# Reading a minibinder interface on an Fe2OG dioxygenase domain

A lone tryptophan sits among the helices, strands and loops of this site on an Fe2OG dioxygenase domain-containing protein from Gammaproteobacteria. Nothing here is measured: all structures and binding outcomes are model predictions.

Target: MIVQDSFITDPEMLEAFVQQENWSDQMQEKTMWYPGWWVREPENLWERTIVSIWKNLVSDTSKIQGIEYWLNVVAAGDGMQWHFDKDETVYERDRTVISPAIGSVYYPVPHSVQGGYLEIQDEAREIERIAPVFNRMVIFQSDHLHRVSPVYAGPRFVFVTNIWTAKIPEAYQDDQQSTDAVEKSPDK

Starting 67-residue minibinder: GPGGEAERRRIERLWIELVIDTASQFVDKLEKQVKKTSDPEELAEALSRIASHRGTIAEFKEKLAKV

This is the structural model for those sequences.
Amino acid sequence: MIVQDSFITDPEMLEAFVQQENWSDQMQEKTMWYPGWWVREPENLWERTIVSIWKNLVSDTSKIQGIEYWLNVVAAGDGMQWHFDKDETVYERDRTVISPAIGSVYYPVPHSVQGGYLEIQDEAREIERIAPVFNRMVIFQSDHLHRVSPVYAGPRFVFVTNIWTAKIPEAYQDDQQSTDAVEKSPDK
Amino acid sequence: GPGGEAERRRIERLWIELVIDTASQFVDKLEKQVKKTSDPEELAEALSRIASHRGTIAEFKEKLAKV
Repeated sequence: MIVQDSFITDPEMLEAFVQQENWSDQMQEKTMWYPGWWVREPENLWERTIVSIWKNLVSDTSKIQGIEYWLNVVAAGDGMQWHFDKDETVYERDRTVISPAIGSVYYPVPHSVQGGYLEIQDEAREIERIAPVFNRMVIFQSDHLHRVSPVYAGPRFVFVTNIWTAKIPEAYQDDQQSTDAVEKSPDK
Repeated sequence: GPGGEAERRRIERLWIELVIDTASQFVDKLEKQVKKTSDPEELAEALSRIASHRGTIAEFKEKLAKV
């Protein structure tokens, strides 16, 4: 697990994160797929943010299938159950678990949140708790159990990514998947 | 500096407005759910969430007026 504060320093990006048009209903209701900067240029703010997060951290893209991403907003009074990330279409069909290699949570909005800790269970079953601090990047194994503790004062705005190596999740395997084909995983 | 403070206030207005807009969209969706649900437990949860979002909207409208 890696936690880095003051992660993005580009003032144009930081201003873009607080523009209403970049938090559309569609971006909040479904997961999206970016095949990677080695395949095509980013097409929106969030794909550009993926490049900012991952391009300097990833030395070899040859085994990466792509990056899954979505926006998550958790209101006061809400939280997230314990879960781990997986290909939900495959799991719902036959209970096979296929998971991303690694994930990230980024807090792009300056609003101060009370509660809403990202809680991650390690291999020893001890719980790491990470506060939702503005401009904090958290990189962790999203195939391990994790949750969001109750939010007392929100909303909690988050940008979520998963890097996939094992396969392209079924939801993204044809041209029609660019729409509302995938129900969002339990929020991070 | 004064230019730095004005820019910080402009950014603050933007994210406060984002919070208000986001919470308002949640209220709209929940109000549609309330009209369609017959399960008392789902109804009670939806009404509780609407009240929470409306509290957030009211709080942040007050903050916006002070920026």

Each candidate is compared with the parent sequence, the best design so far, and its replacements carry forward only where stated. Residues belong to the binder unless marked as the target's.

## I11L+E17D

Q: What happens to binding when the binder carries I11L+E17D?

A: Predicted binding deteriorates sharply. In the parent's first helix, I11 rests against target E15 and E17 makes a backbone hydrogen bond to target Q20. The candidate has no reliable pose, so these conservative changes go unexplained.

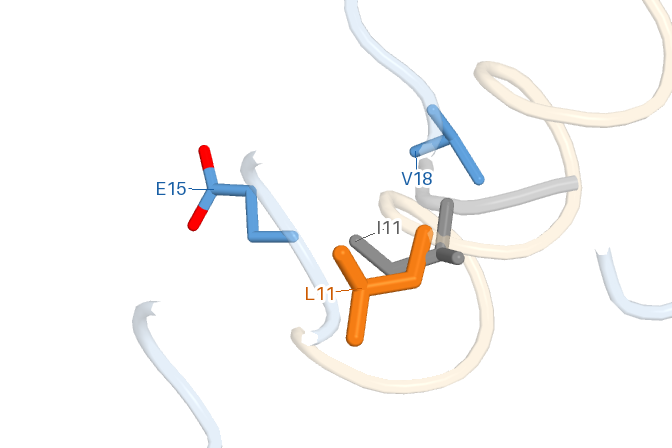
I11L near target E15 and V18, with the old side chain gray, the new one orange and target residues blue. These views use one predicted model apiece and draw its polar contacts as dashes; the description keeps to bonds found in a majority of the models.

## L18F

Q: Does L18F weaken or strengthen the binder's grip?

A: Neither; the predicted grip is essentially unchanged. However, the pose differs. L18 nestles among target V18, Q20, W23, V109 and F157, whereas F18 meets target Y91, suggesting that the ring suits the original spot poorly.

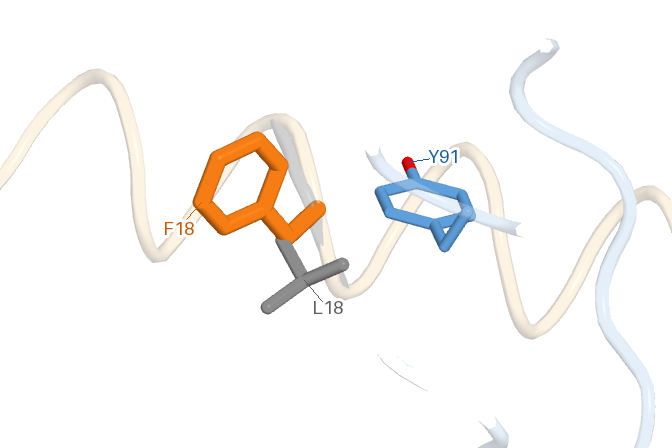
L18F near target Y91, with the old binder laid onto the new pose.

## E7R+R10D+F26L+R49K

Q: Is E7R+R10D+F26L+R49K a gain-of-affinity change?

A: No, predicted affinity falls, and no dependable pose emerges. In the parent, E7 and R10 lie by target E15, F26 touches target V73, and R49 pairs with target D78. R10D may turn a salt bridge into repulsion, but it is not tested alone.

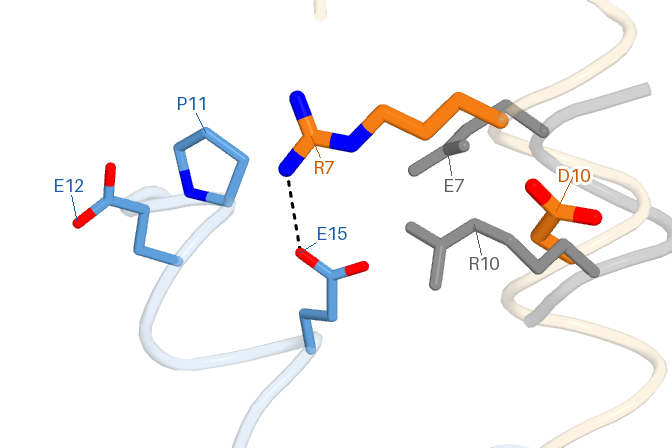
E7R+R10D near target P11, E12 and E15.

## V19A

Q: Would V19A make the binder better?

A: Probably not; it is predicted to be far worse, with no convincing pose. V19, in the first helix, presses against target P155 and F157, and alanine is likely too short to fill that space.

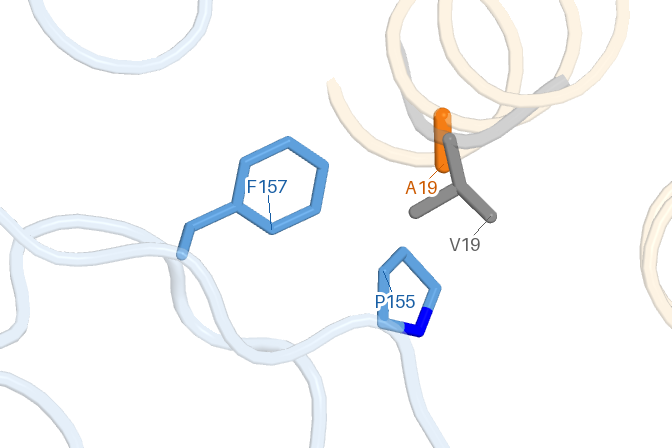
V19A near target P155 and F157, laid onto the earlier pose.

## V19E+H53N

Q: How does binding respond to V19E+H53N?

A: Predicted binding drops steeply, leaving the pose uncertain. H53, in the second helix, only grazes target A75. The likelier cause is V19E, which would put a charge against nonpolar target P155 and F157.

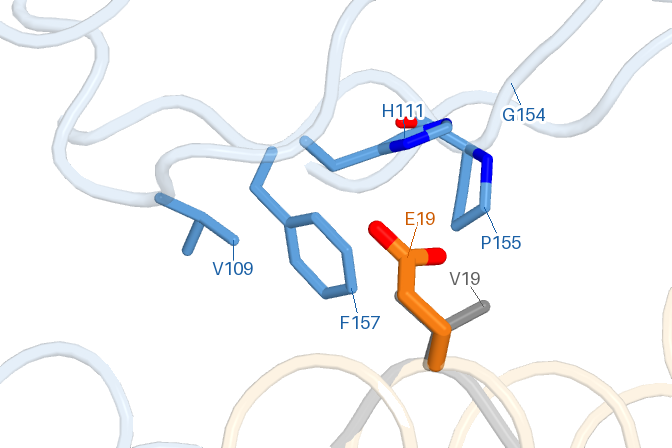
V19E near target V109, H111, G154, P155 and F157, laid onto the earlier pose.

## L18F+F26V

Q: Does L18F+F26V loosen or tighten the grip?

A: It greatly loosens the modelled grip, and no clear pose remains. F18 may crowd the hollow by target W23, while the shorter V26 may lose touch with target V73.

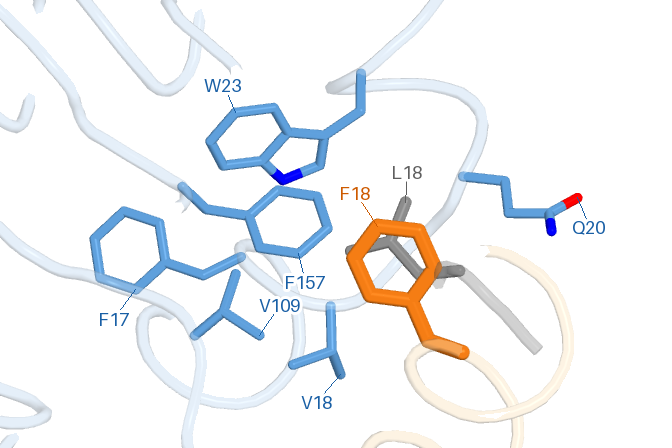
L18F near target F17, V18, Q20, W23, V109 and F157.

## F26Y+H53N

Q: Does F26Y+H53N bring a gain in affinity?

A: Yes, predicted affinity rises greatly. Where F26 touched target V73, Y26 lies against target A75 and hydrogen-bonds to target D78. N53 trades histidine's faint contact for a hydrogen bond to the target A76 backbone, which S52 gives up. V19 also shifts from target P155 and F157 to target H111.

Both new side chains seem suited to this loop's polar groups, though neither earns the credit alone. This becomes the parent sequence.

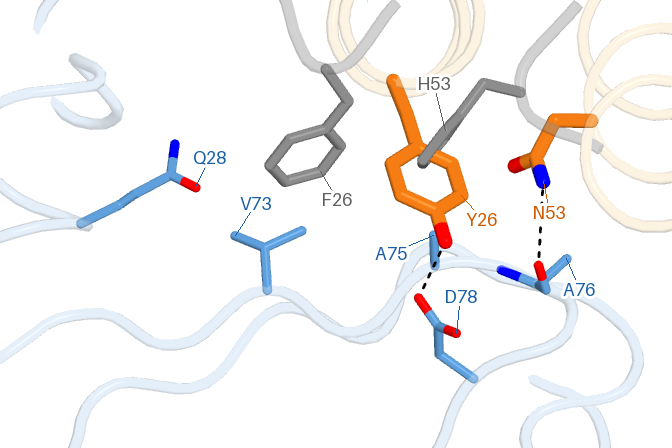
F26Y+H53N near target Q28, V73, A75, A76 and D78.

## V19M

Q: Would V19M improve the binder?

A: Probably not; the prediction is much worse and offers no trustworthy pose. V19 sits against target H111, and long, flexible methionine may not fit where compact valine does.

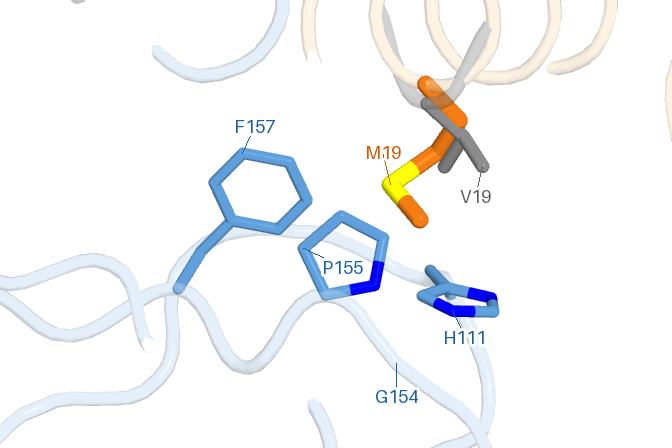
V19M near target H111, G154, P155 and F157, laid onto the earlier pose.

## E7Y+L14N+W15Y+R49K

Q: What happens to binding with E7Y+L14N+W15Y+R49K?

A: Predicted binding improves. Y7 removes a like charge beside target E15, packs against it and target P11, and hydrogen-bonds to that proline's backbone. N14 stays on target V18. Y15 keeps tryptophan's contacts with target V18, P110 and H111 and adds target V109, which L18 releases.

K49 retains the salt bridge to target D78 and now leans on target G77 instead of hydrogen-bonding to it. V19 returns to target P155 and F157. Relieved repulsion may help, but no replacement is isolated. All four enter the parent sequence.

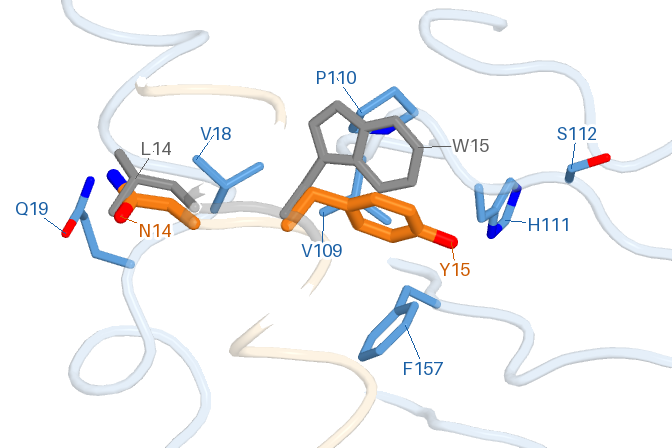
W15Y+L14N near target V18, Q19, V109, P110, H111, S112 and F157.

## L18F

Q: On this parent, does L18F weaken or strengthen the grip?

A: It severely weakens the predicted grip. L18 fits among target V18, Q20, W23 and F157, while F18 yields no settled pose. The ring again seems too bulky for this spot.

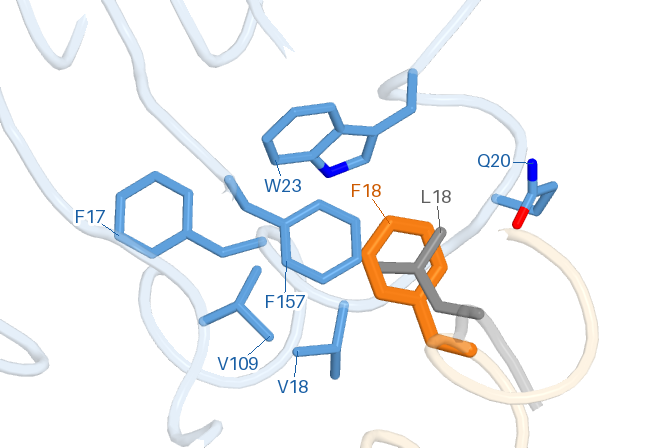
L18F near target F17, V18, Q20, W23, V109 and F157.

## Y7S+N53L

Q: Is Y7S+N53L a gain-of-affinity pair?

A: No, computed affinity declines. S7 hydrogen-bonds to target E15 but gives up tyrosine's packing and its bond to target P11. L53 cannot make asparagine's hydrogen bond to target A76 and merely brushes target A75. T22 also leaves target F157, so several losses may add up.

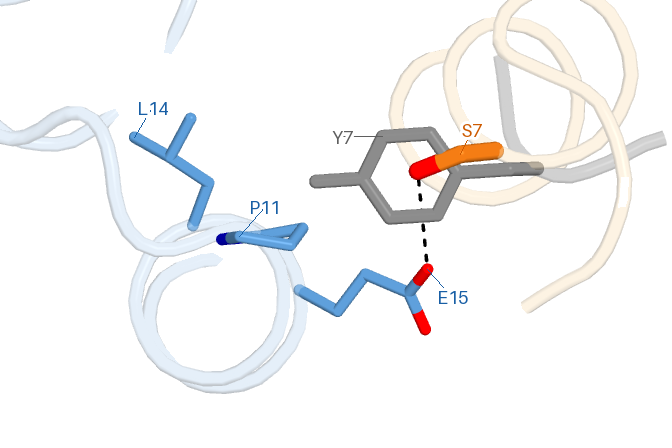
Y7S near target P11, L14 and E15.

## D21N+Y26L

Q: Would D21N+Y26L make a better binder?

A: Probably not; the prediction is about unchanged. N21 adds a hydrogen bond to its packing on target Q20, and K29 forms a salt bridge with target D25. L26 loses the bond to target D78 and scarcely reaches target A75, while N53 releases target A76. Gains and losses may cancel.

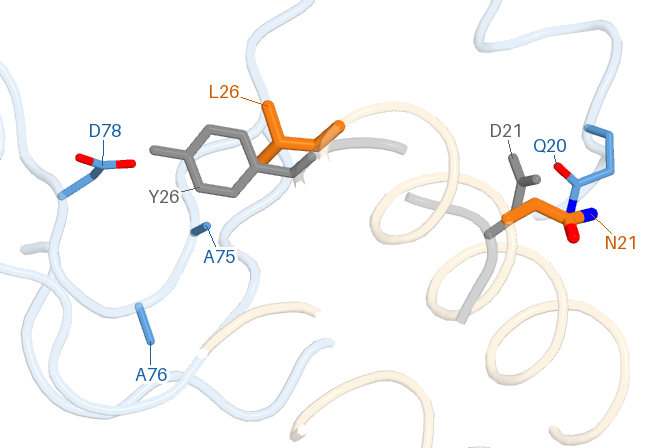
D21N+Y26L near target Q20, A75, A76 and D78.

## V19I

Q: What does V19I do to binding?

A: Predicted binding stays level. I19 keeps target P155 and F157 and also reaches target H111, with small contact changes elsewhere. Like valine, isoleucine branches next to the backbone, which may explain why it fits where methionine seemingly does not.

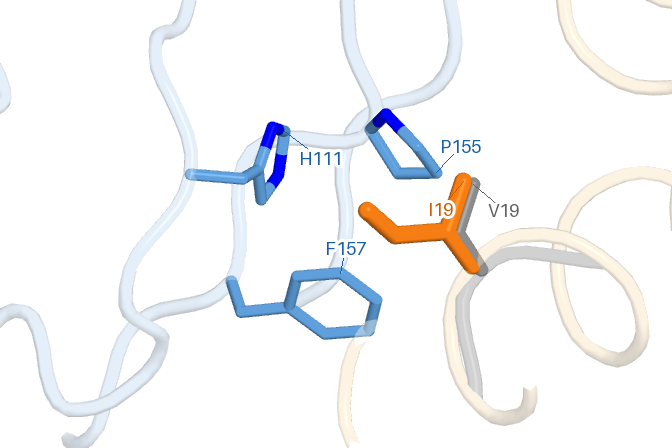
V19I near target H111, P155 and F157.

## D21K

Q: Does D21K weaken or strengthen the hold on the target?

A: It strengthens the predicted hold. D21 only packs against target Q20, whereas K21 also hydrogen-bonds to it. N21 makes that bond too, so lysine's positive charge may additionally help on this acidic target. The candidate becomes the parent sequence.

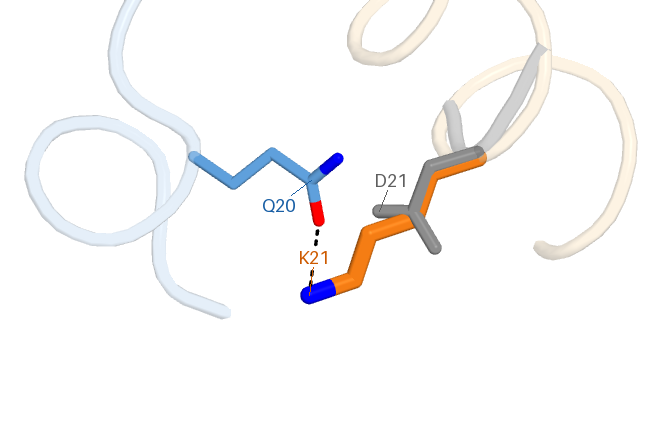
D21K beside target Q20.

## Y7F+E12L+S24T+E45D

Q: Does Y7F+E12L+S24T+E45D raise affinity?

A: No, predicted affinity is about the same. F7 stays on target P11 but loses the hydrogen bond and the contact with target E15, against which R10 now packs. Positions 12, 24 and 45 have no lasting target contact before or after. The tyrosine hydroxyl appears dispensable here.

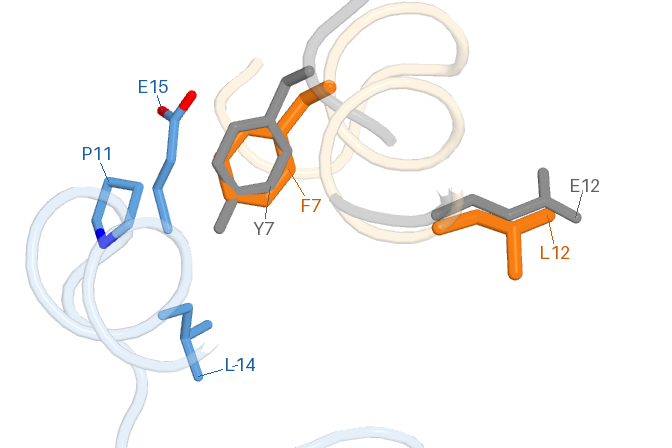
Y7F+E12L near target P11, L14 and E15.

## Y7A+V19T+K49R+S52R

Q: Would Y7A+V19T+K49R+S52R make the binder better?

A: Probably not; it is predicted to do about as well. A7 drops tyrosine's contacts, and T19, shaped like valine, keeps target P155 but loses target F157. R49 retains the salt bridge to target D78 and hydrogen-bonds to the target G77 backbone. R52 packs against target A76 and G77, where serine hardly reached, perhaps offsetting the losses.

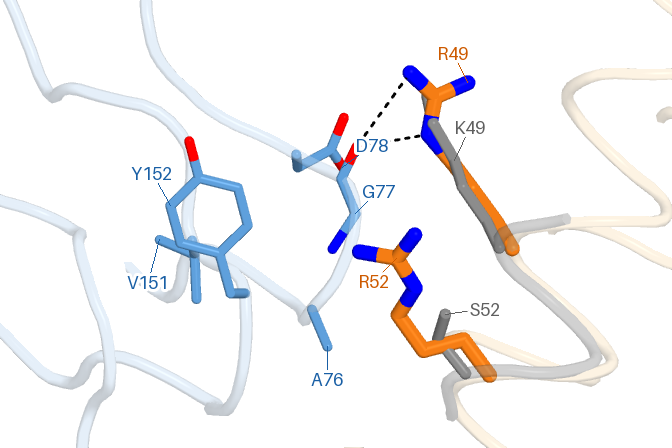
K49R+S52R near target A76, G77, D78, V151 and Y152.

## The final design

The best design carries E7Y+L14N+W15Y+D21K+F26Y+R49K+H53N. It is predicted to bind far better than the start, with a confidently modelled interface.

Final sequence: GPGGEAYRRRIERNYIELVIKTASQYVDKLEKQVKKTSDPEELAEALSKIASNRGTIAEFKEKLAKV

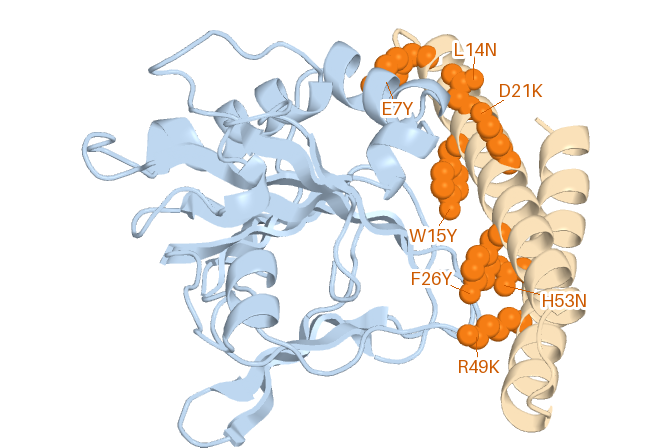
The final complex, with the target pale blue, the binder pale orange and side chains that differ from the start as orange spheres.

## What the target wants

The predictions favor a closely fitted core on the binder's first helix: leucine at 18 against target W23 and F157, and valine or isoleucine at 19 against target P155 and F157. Threonine at 19 is tolerated in combination. An aromatic residue at 15 covers target P110 and H111.

Around that core, they favor lysine at 21 for target Q20, lysine or arginine at 49 for target D78, and Y26 together with N53 for the loop around target A76. Near target E15, the best design keeps R10 and I11 and has an uncharged residue at 7, where tyrosine appears replaceable.

The predictions argue against phenylalanine at 18 and alanine or methionine at 19. Glutamate at 19 and aspartate at 10 also look risky, though both appear only alongside other replacements.